# Tuning a minibinder against a RelE/ParE family toxin

The starting design is a 94-residue minibinder that rests a loop and its third helix against a type II toxin-antitoxin system RelE/ParE family toxin from Bacillota. Nothing here is measured: all structures and binding effects are computational predictions.

Target sequence: MVEYLQIIYAKSAIKAISALERSIKQRIKEGIEGLTKVPPIGDIKQLQGYDSVTYRLRIGKYRVLYWYSIINEEQVLIIKDIGSRGDIYK

Starting design: SLVDKYVWLLADLMEEMKDKPNPFGNGPPLSALSKKSRKEIKKEVKRFVKKLERAEKKAKRKGLSEEELDNDLLSAFEDFMIAVVKILIKDANQ

The two are predicted to dock like this:
């Protein structure tokens, strides 16, 4: 396989993940891995009001805020934030 | 301490990369990478640890708040992730 979709976690996502119980981290990791499929798998919505095309993946009570970017001419998945419904859209 | 938090995060990350699914994407585990790529990742780990140590010393010297230090450590971790992702991309294109 020549090409993999790599994942970068932004500071807020790292902070959120580090505070989660291991079983919840595993559920979120599995959901994020679904985003690496073609087409992406999951409860996905495009969000309005962002400067870049921005998506939300829902996993139970948690939401993952993400978008795509380019590193070394390869597309990568940027995980911007992870949190519960009311906390993530700031 | 905050530095200890990121040292533990790094240790957990390295354990995941050995024979488990790659936490940076749908790529191969660390054991499946070329010897060259594994060496490059090891160098990046060492650089990251040094950045953590330097950030802690800077915070003490300048009297930085806990939040200011945390932001510096998070930035160092972001740089580390980007460097590793670049190595993984290069290894996949061999």
């Amino acid at each position: 396989m020549v090409e993999y979709l790599q994942i970068i976690y932004a500071k807020s996502a790292i902070k959120a993940i580090s505070a989660l119980e291991r079983s919840i981290k595993q559920r979120i990791k599995e959901g994020i891995e679904g985003l690496t499929k073609v087409p992406p798998i999951g409860d996905i919505k495009q969000l309005q009001g962002y400067d870049s095309v921005t998506y939300r993946l829902r996993i139970g009570k948690y939401r993952v805020l993400y978008w795509y970017s380019i590193i070394n001419e390869e597309q990568v998945l940027i995980i911007k934030d992870i949190g519960s419904r009311g906390d993530i859209y700031k | 301490s905050l530095v200890d938090k990121y040292v533990w995060l790094l240790a957990d990350l390295m354990e995941e990369m050995k024979d488990k699914p790659n936490p940076f994407g749908n790529g191969p585990p660390l054991s499946a990478l070329s010897k060259k790529s594994r060496k490059e990742i090891k160098k990046e780990v060492k650089r990251f640890v040094k950045k953590l140590e330097r950030a802690e010393k800077k915070a003490k010297r300048k009297g930085l708040s806990e939040e200011e230090l945390d932001n510096d450590l998070l930035s160092a971790f972001e740089d580390f992730m980007i460097a590793v992702v670049k190595i993984l991309i290069k290894d996949a294109n061999q």

The binder's loop follows target residues Y4 to I7, with binder F24 pairing backbone to backbone with target I7. Helix 3 covers the target's strand residues I8 and Y9 and its helical residues K11, I14 and K15. Below, residues belong to the binder unless marked as the target's.

## 1. M81→N

Does M81→N make the binder bind better?

Result: Yes, predicted binding rises sharply. In helix 3, methionine lies against target Y9 and I14. Asparagine instead touches target I8 and hydrogen-bonds to the backbone of target I7 and Y9, so its short amide probably satisfies an exposed strand edge. Elsewhere, F24 gains contact with target Y9, and N71 bonds to target K11. This candidate becomes the current lead.

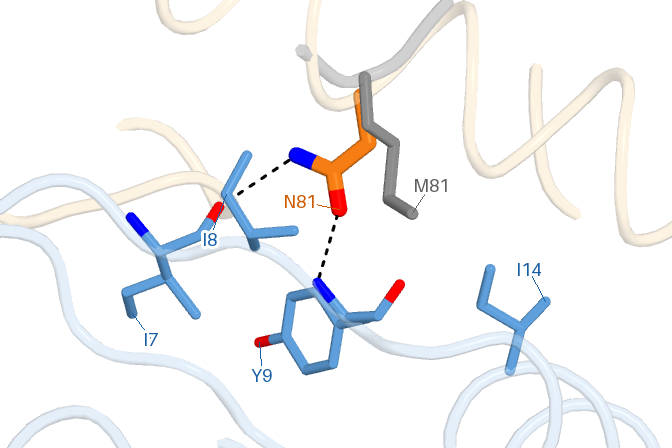
M81→N beside target I7, I8, Y9 and I14, with the old side chain gray, the new one orange and target residues blue. Here and below, any dashes link polar atoms that lie close in one sampled model; only those that persist from model to model count as bonds in the text.

## 2. G25→S/N81→Q/L88→K

Is this candidate worse at binding than the current lead?

Result: Yes, it is predicted to be far worse. Glutamine, one carbon longer than asparagine, keeps the backbone bond to target Y9 but loses the one to target I7. S25 in the loop only grazes target Q6, which position 88 still touches. New loop contacts form, while N71 loses its bond to target K11. No single mutation can be blamed from this candidate.

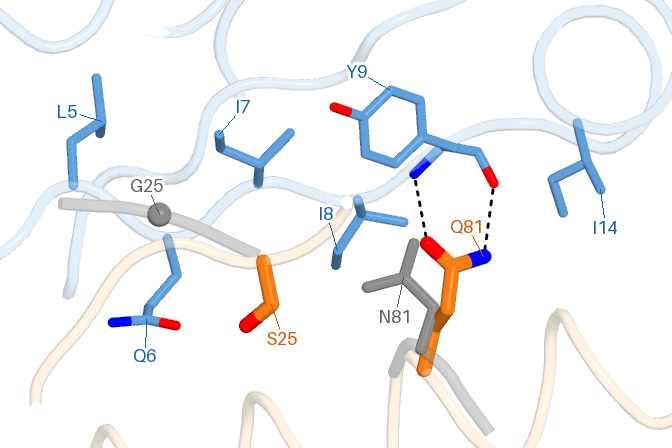
N81→Q and G25→S with target L5 through Y9 and I14.

## 3. K5→Y/E16→D/G27→V

Do these mutations tend to improve or spoil binding?

Result: They spoil predicted binding badly. In the lead, helix 1 residues K5 and E16 meet target S18 and K29 respectively, and loop residue G27 skims target Y4. The candidate has no reliable placement, so the cause is unclear.

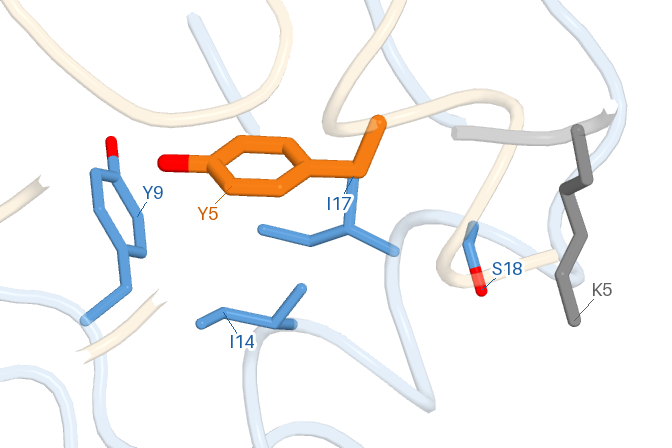
K5→Y laid onto the lead's pose, near target Y9, I14, I17 and S18.

## 4. P23→M/F24→Q/N81→W

What is the impact of these mutations on binding strength?

Result: Computed strength falls steeply. The lead hydrogen-bonds to target I7 and Y9 through N81 and the backbone of P23 and F24. Tryptophan may be too bulky to replace asparagine, but the model finds no convincing complex in which to check.

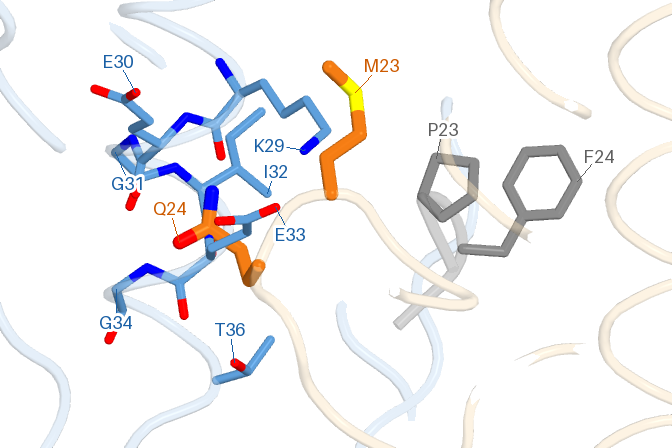
F24→Q and P23→M overlaid on the lead's pose, with target K29 through G34 and T36.

## 5. G25→S

Does G25→S alone make binding better?

Result: No, predicted binding stays about the same. Glycine only brushes target L5, Q6 and I7, whereas serine hydrogen-bonds to target Q6, and N26 gains packing against target L5. The new bond may merely replace one to water. The lead keeps glycine.

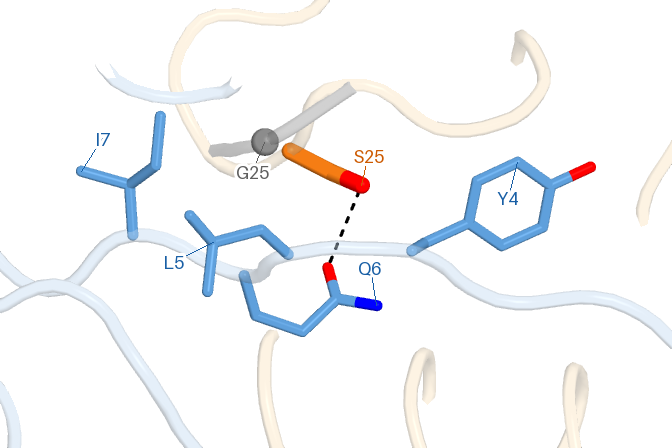
G25→S beside target Y4, L5, Q6 and I7.

## 6. I82→V

Is I82→V worse at binding than the current lead?

Result: No, they are predicted to be comparable. Both branched hydrophobic side chains reach from helix 3 to target I8, so isoleucine's extra carbon seems dispensable. The lead is unchanged.

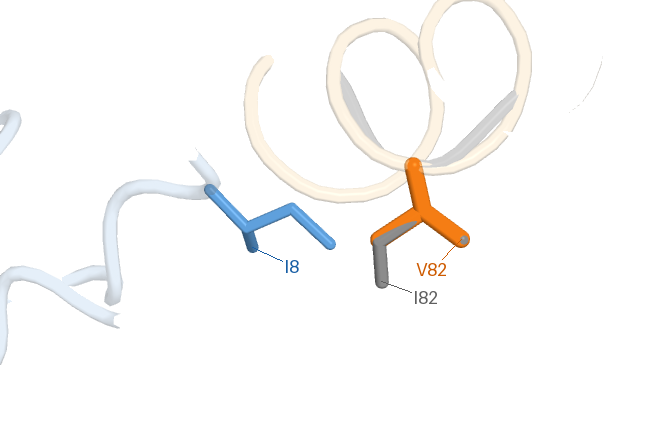
I82→V next to target I8.

## 7. L88→K

Does L88→K tend to improve or spoil binding?

Result: It is predicted to spoil it. Leucine and lysine both rest on target Q6 from helix 3, so the contacts do not explain the loss. Partly burying a charge without a partner is one possible cost.

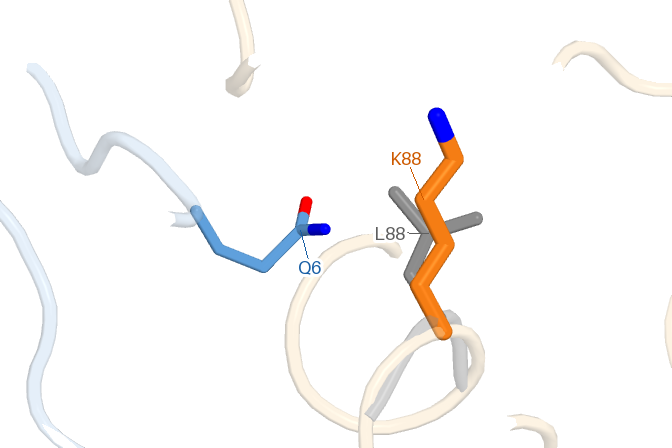
L88→K next to target Q6.

## 8. L9→N/E16→D/I89→K

How do these mutations affect binding strength?

Result: Predicted strength drops greatly. In the lead, L9 in helix 1 grazes target I14, E16 meets target K29, and I89 in helix 3 lies against target I71 and E74. Losing hydrophobic side chains could harm the fold or the interface, but the candidate's placement is too uncertain to tell.

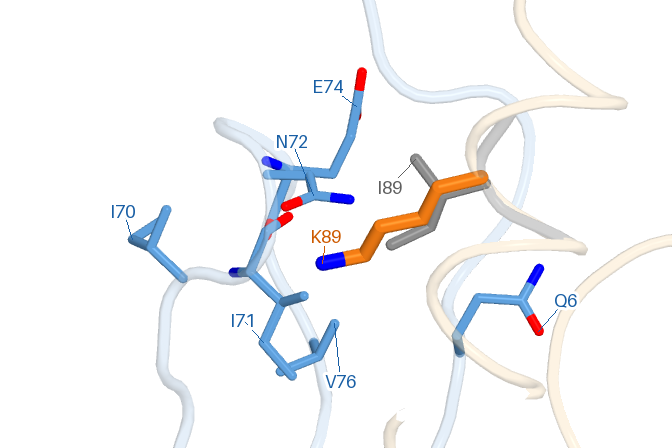
I89→K laid onto the lead's pose, near target Q6, I71, N72 and E74.

## 9. S75→T/F77→W/I82→K

Do these helix 3 mutations make binding better?

Result: No, modelled binding is far worse, and no dependable pose emerges. In the lead, S75 bonds to target K11, F77 covers target I14, and I82 covers target I8. Extra bulk or charge may suit these hydrophobic contacts poorly, though the effects cannot be separated.

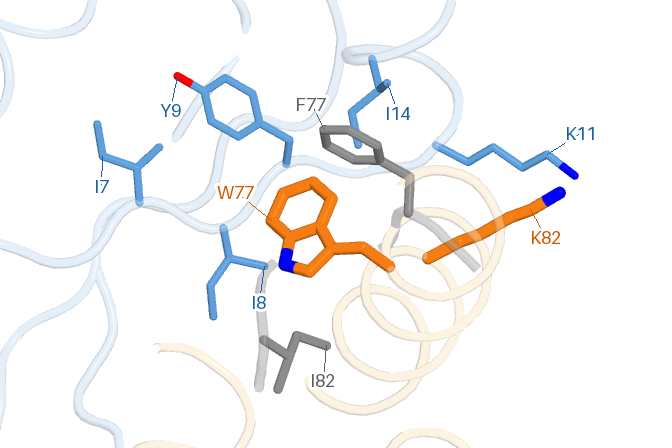
F77→W and I82→K with target I7, I8, Y9, K11 and I14.

## 10. P23→F

Does P23→F bind worse than the current lead?

Result: No, their predicted binding is similar. Phenylalanine keeps proline's backbone bond to target Y9 and adds packing against target Y9 and I17. Its loop neighbour F24 loses contact with that tyrosine, so gain and loss may cancel. Proline stays.

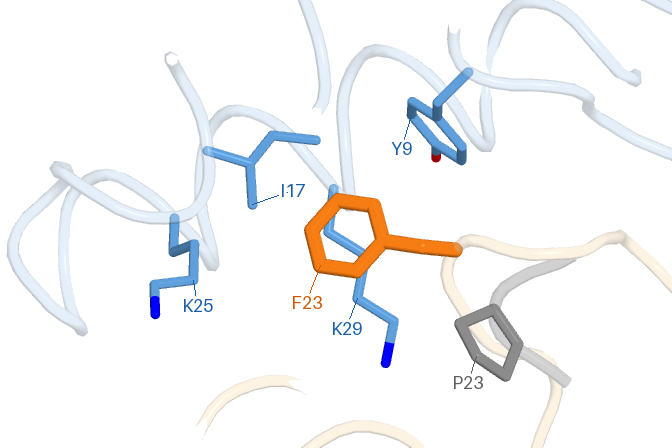
P23→F among target Y9, I17, K25 and K29.

## 11. L9→M/D12→E/V85→L

Do these mutations help or harm binding?

Result: They harm predicted binding severely. In the lead, L9 skims target I14, D12 in helix 1 forms a salt bridge with target R22, and V85 in helix 3 sits against target Q6 and I8. Each mutation keeps the general chemistry but adds length, which suggests a tight fit, although no trustworthy pose is available to confirm it.

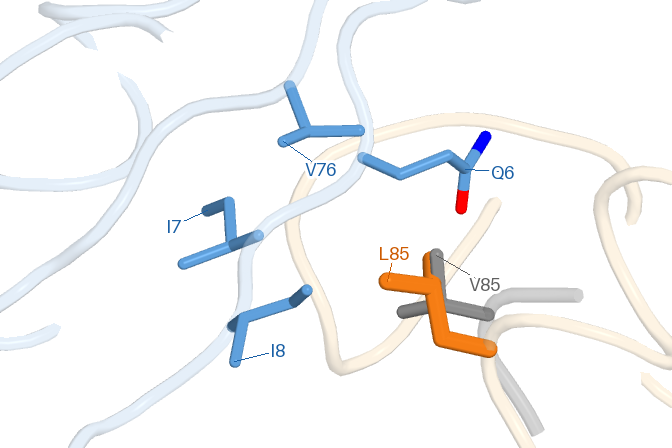
V85→L with target Q6, I7, I8 and V76.

## 12. F24→K

What does F24→K do to binding strength?

Result: Computed strength decreases sharply. The backbone pairing with target I7 and the packing against target Y9 disappear, leaving lysine in faint contact with target E33. N71 also loses its bond to target K11. The aromatic ring probably helps hold the loop where its backbone can pair.

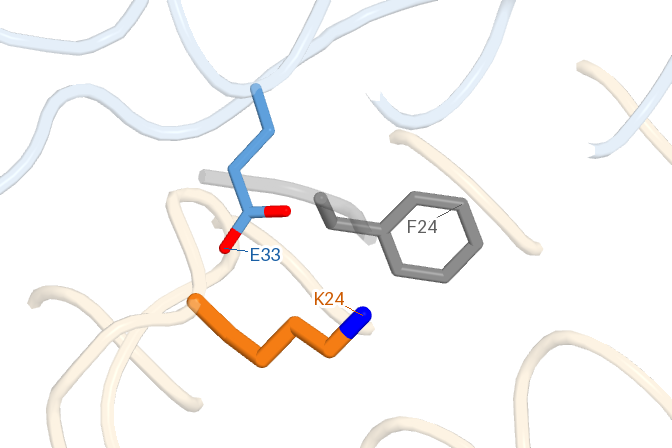
F24→K near target E33, with the old binder laid onto the new pose.

## 13. I82→Q

Does I82→Q make binding better?

Result: No, predicted binding is much worse. Isoleucine rests on target I8, while the glutamine candidate cannot be placed with confidence. Since valine is tolerated, this site appears to need a compact hydrophobic side chain.

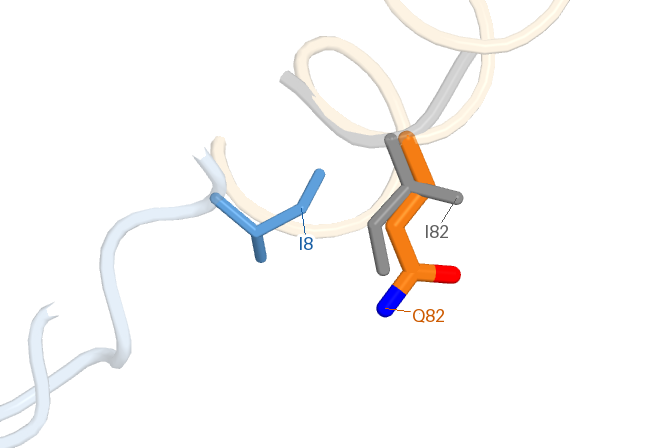
I82→Q overlaid on the lead's pose beside target I8.

## 14. D12→L/E16→Q/G27→A

Is this candidate a weaker binder than the current lead?

Result: Yes, it is expected to be far weaker, and its position on the target is unresolved. It removes the acids facing target R22 and K29 and replaces the flexible glycine near target Y4. Lost charge pairing or a stiffer loop could be responsible.

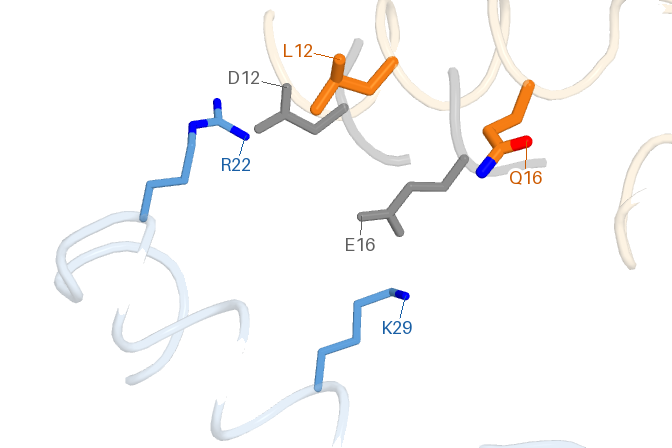
D12→L and E16→Q laid onto the lead's pose, with target R22 and K29.

## 15. P23→W/P28→F/N81→F

Do these mutations tend to improve or spoil binding?

Result: They greatly spoil predicted binding, leaving no credible pose. In the lead, P23 bonds through its backbone to target Y9, and P28 in the loop touches target Y4. A phenyl ring cannot make N81's bonds to target I7 and Y9, but replacing the prolines may matter too.

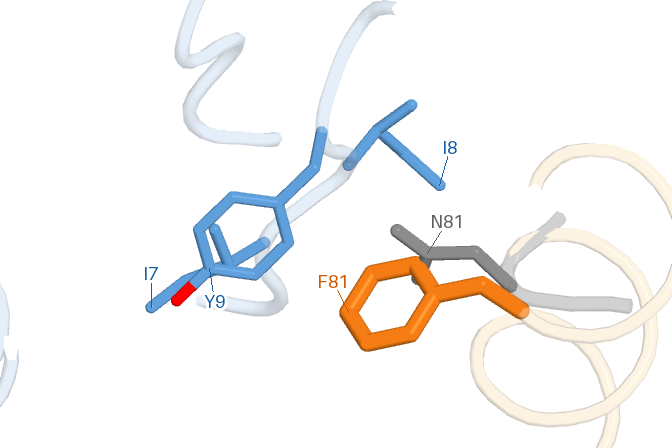
N81→F overlaid on the lead's pose beside target I7, I8 and Y9.

## 16. G25→S/N26→G/A92→K

What is the impact of these mutations on binding strength?

Result: Predicted strength increases, and this candidate becomes the current lead. S25 bonds to target Q6. G26 gives up asparagine's contacts with target Y4 and T36 but keeps the backbone pairing with target L5. Near the end of helix 3, K92 retains alanine's contact with target Y4 and adds a salt bridge to target E74. N93 now bonds to that glutamate too, and P21 meets target E33.

Serine alone changes little, so the gain plausibly involves the new charge pair, the more flexible loop, or the mutations acting together.

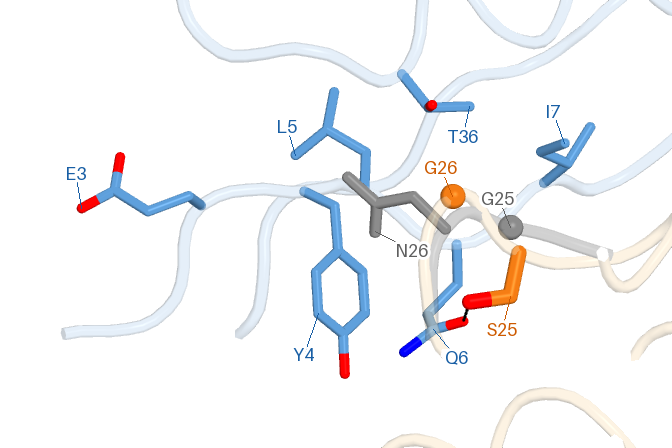
N26→G and G25→S with target E3 through I7 and T36.

## 17. N81→E

Does N81→E make the new lead bind better?

Result: No, it is predicted to bind worse. Glutamate touches target I8 and Y9 and bonds to the latter's backbone, but the bond to target I7 is gone. I82 also loses contact with target I8, while K92 gains a bond to the backbone of target Y4. A carboxylate cannot donate a hydrogen bond as asparagine does, which, with its greater length, probably explains the decline.

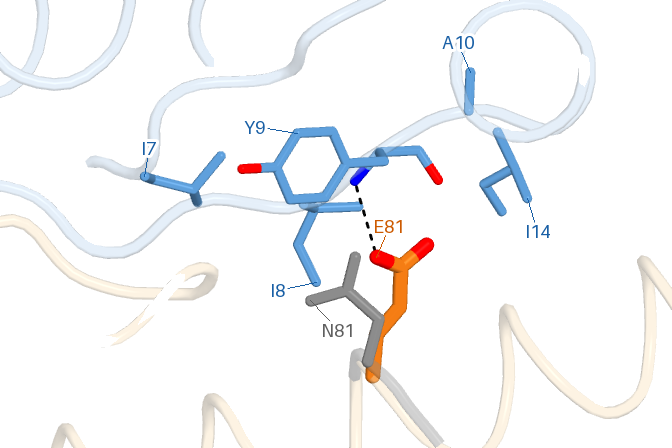
N81→E beside target I7 through A10 and I14.

## What this target wants

The best design is candidate 16, which carries G25→S/N26→G/M81→N/A92→K and is predicted to bind far better than the start.

Final design: SLVDKYVWLLADLMEEMKDKPNPFSGGPPLSALSKKSRKEIKKEVKRFVKKLERAEKKAKRKGLSEEELDNDLLSAFEDFNIAVVKILIKDKNQ

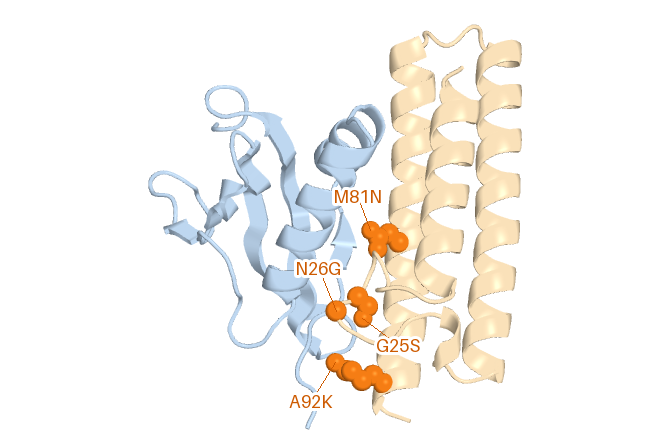
The final complex, with the target pale blue, the binder pale orange and side chains that differ from the start as orange spheres.

The predictions favor a binder that hydrogen-bonds to the target's backbone from L5 to Y9. Asparagine at 81 gives the clearest gain, apparently through a short side chain that both donates and accepts. Phenylalanine at 24 supports the loop's pairing with the same stretch.

Around this core, they favor isoleucine or valine at 82 against target I8, and leucine over lysine at 88. Serine 25, glycine 26 and lysine 92 help as a set. The best design also retains L74 and F77 against target I14, and D70 opposite target K15.

The predictions argue against methionine or glutamate at 81, lysine at 24 and glutamine at 82. Glutamine or aromatics at 81 and changes to helix 1 also merit caution, though they are tested only alongside other mutations.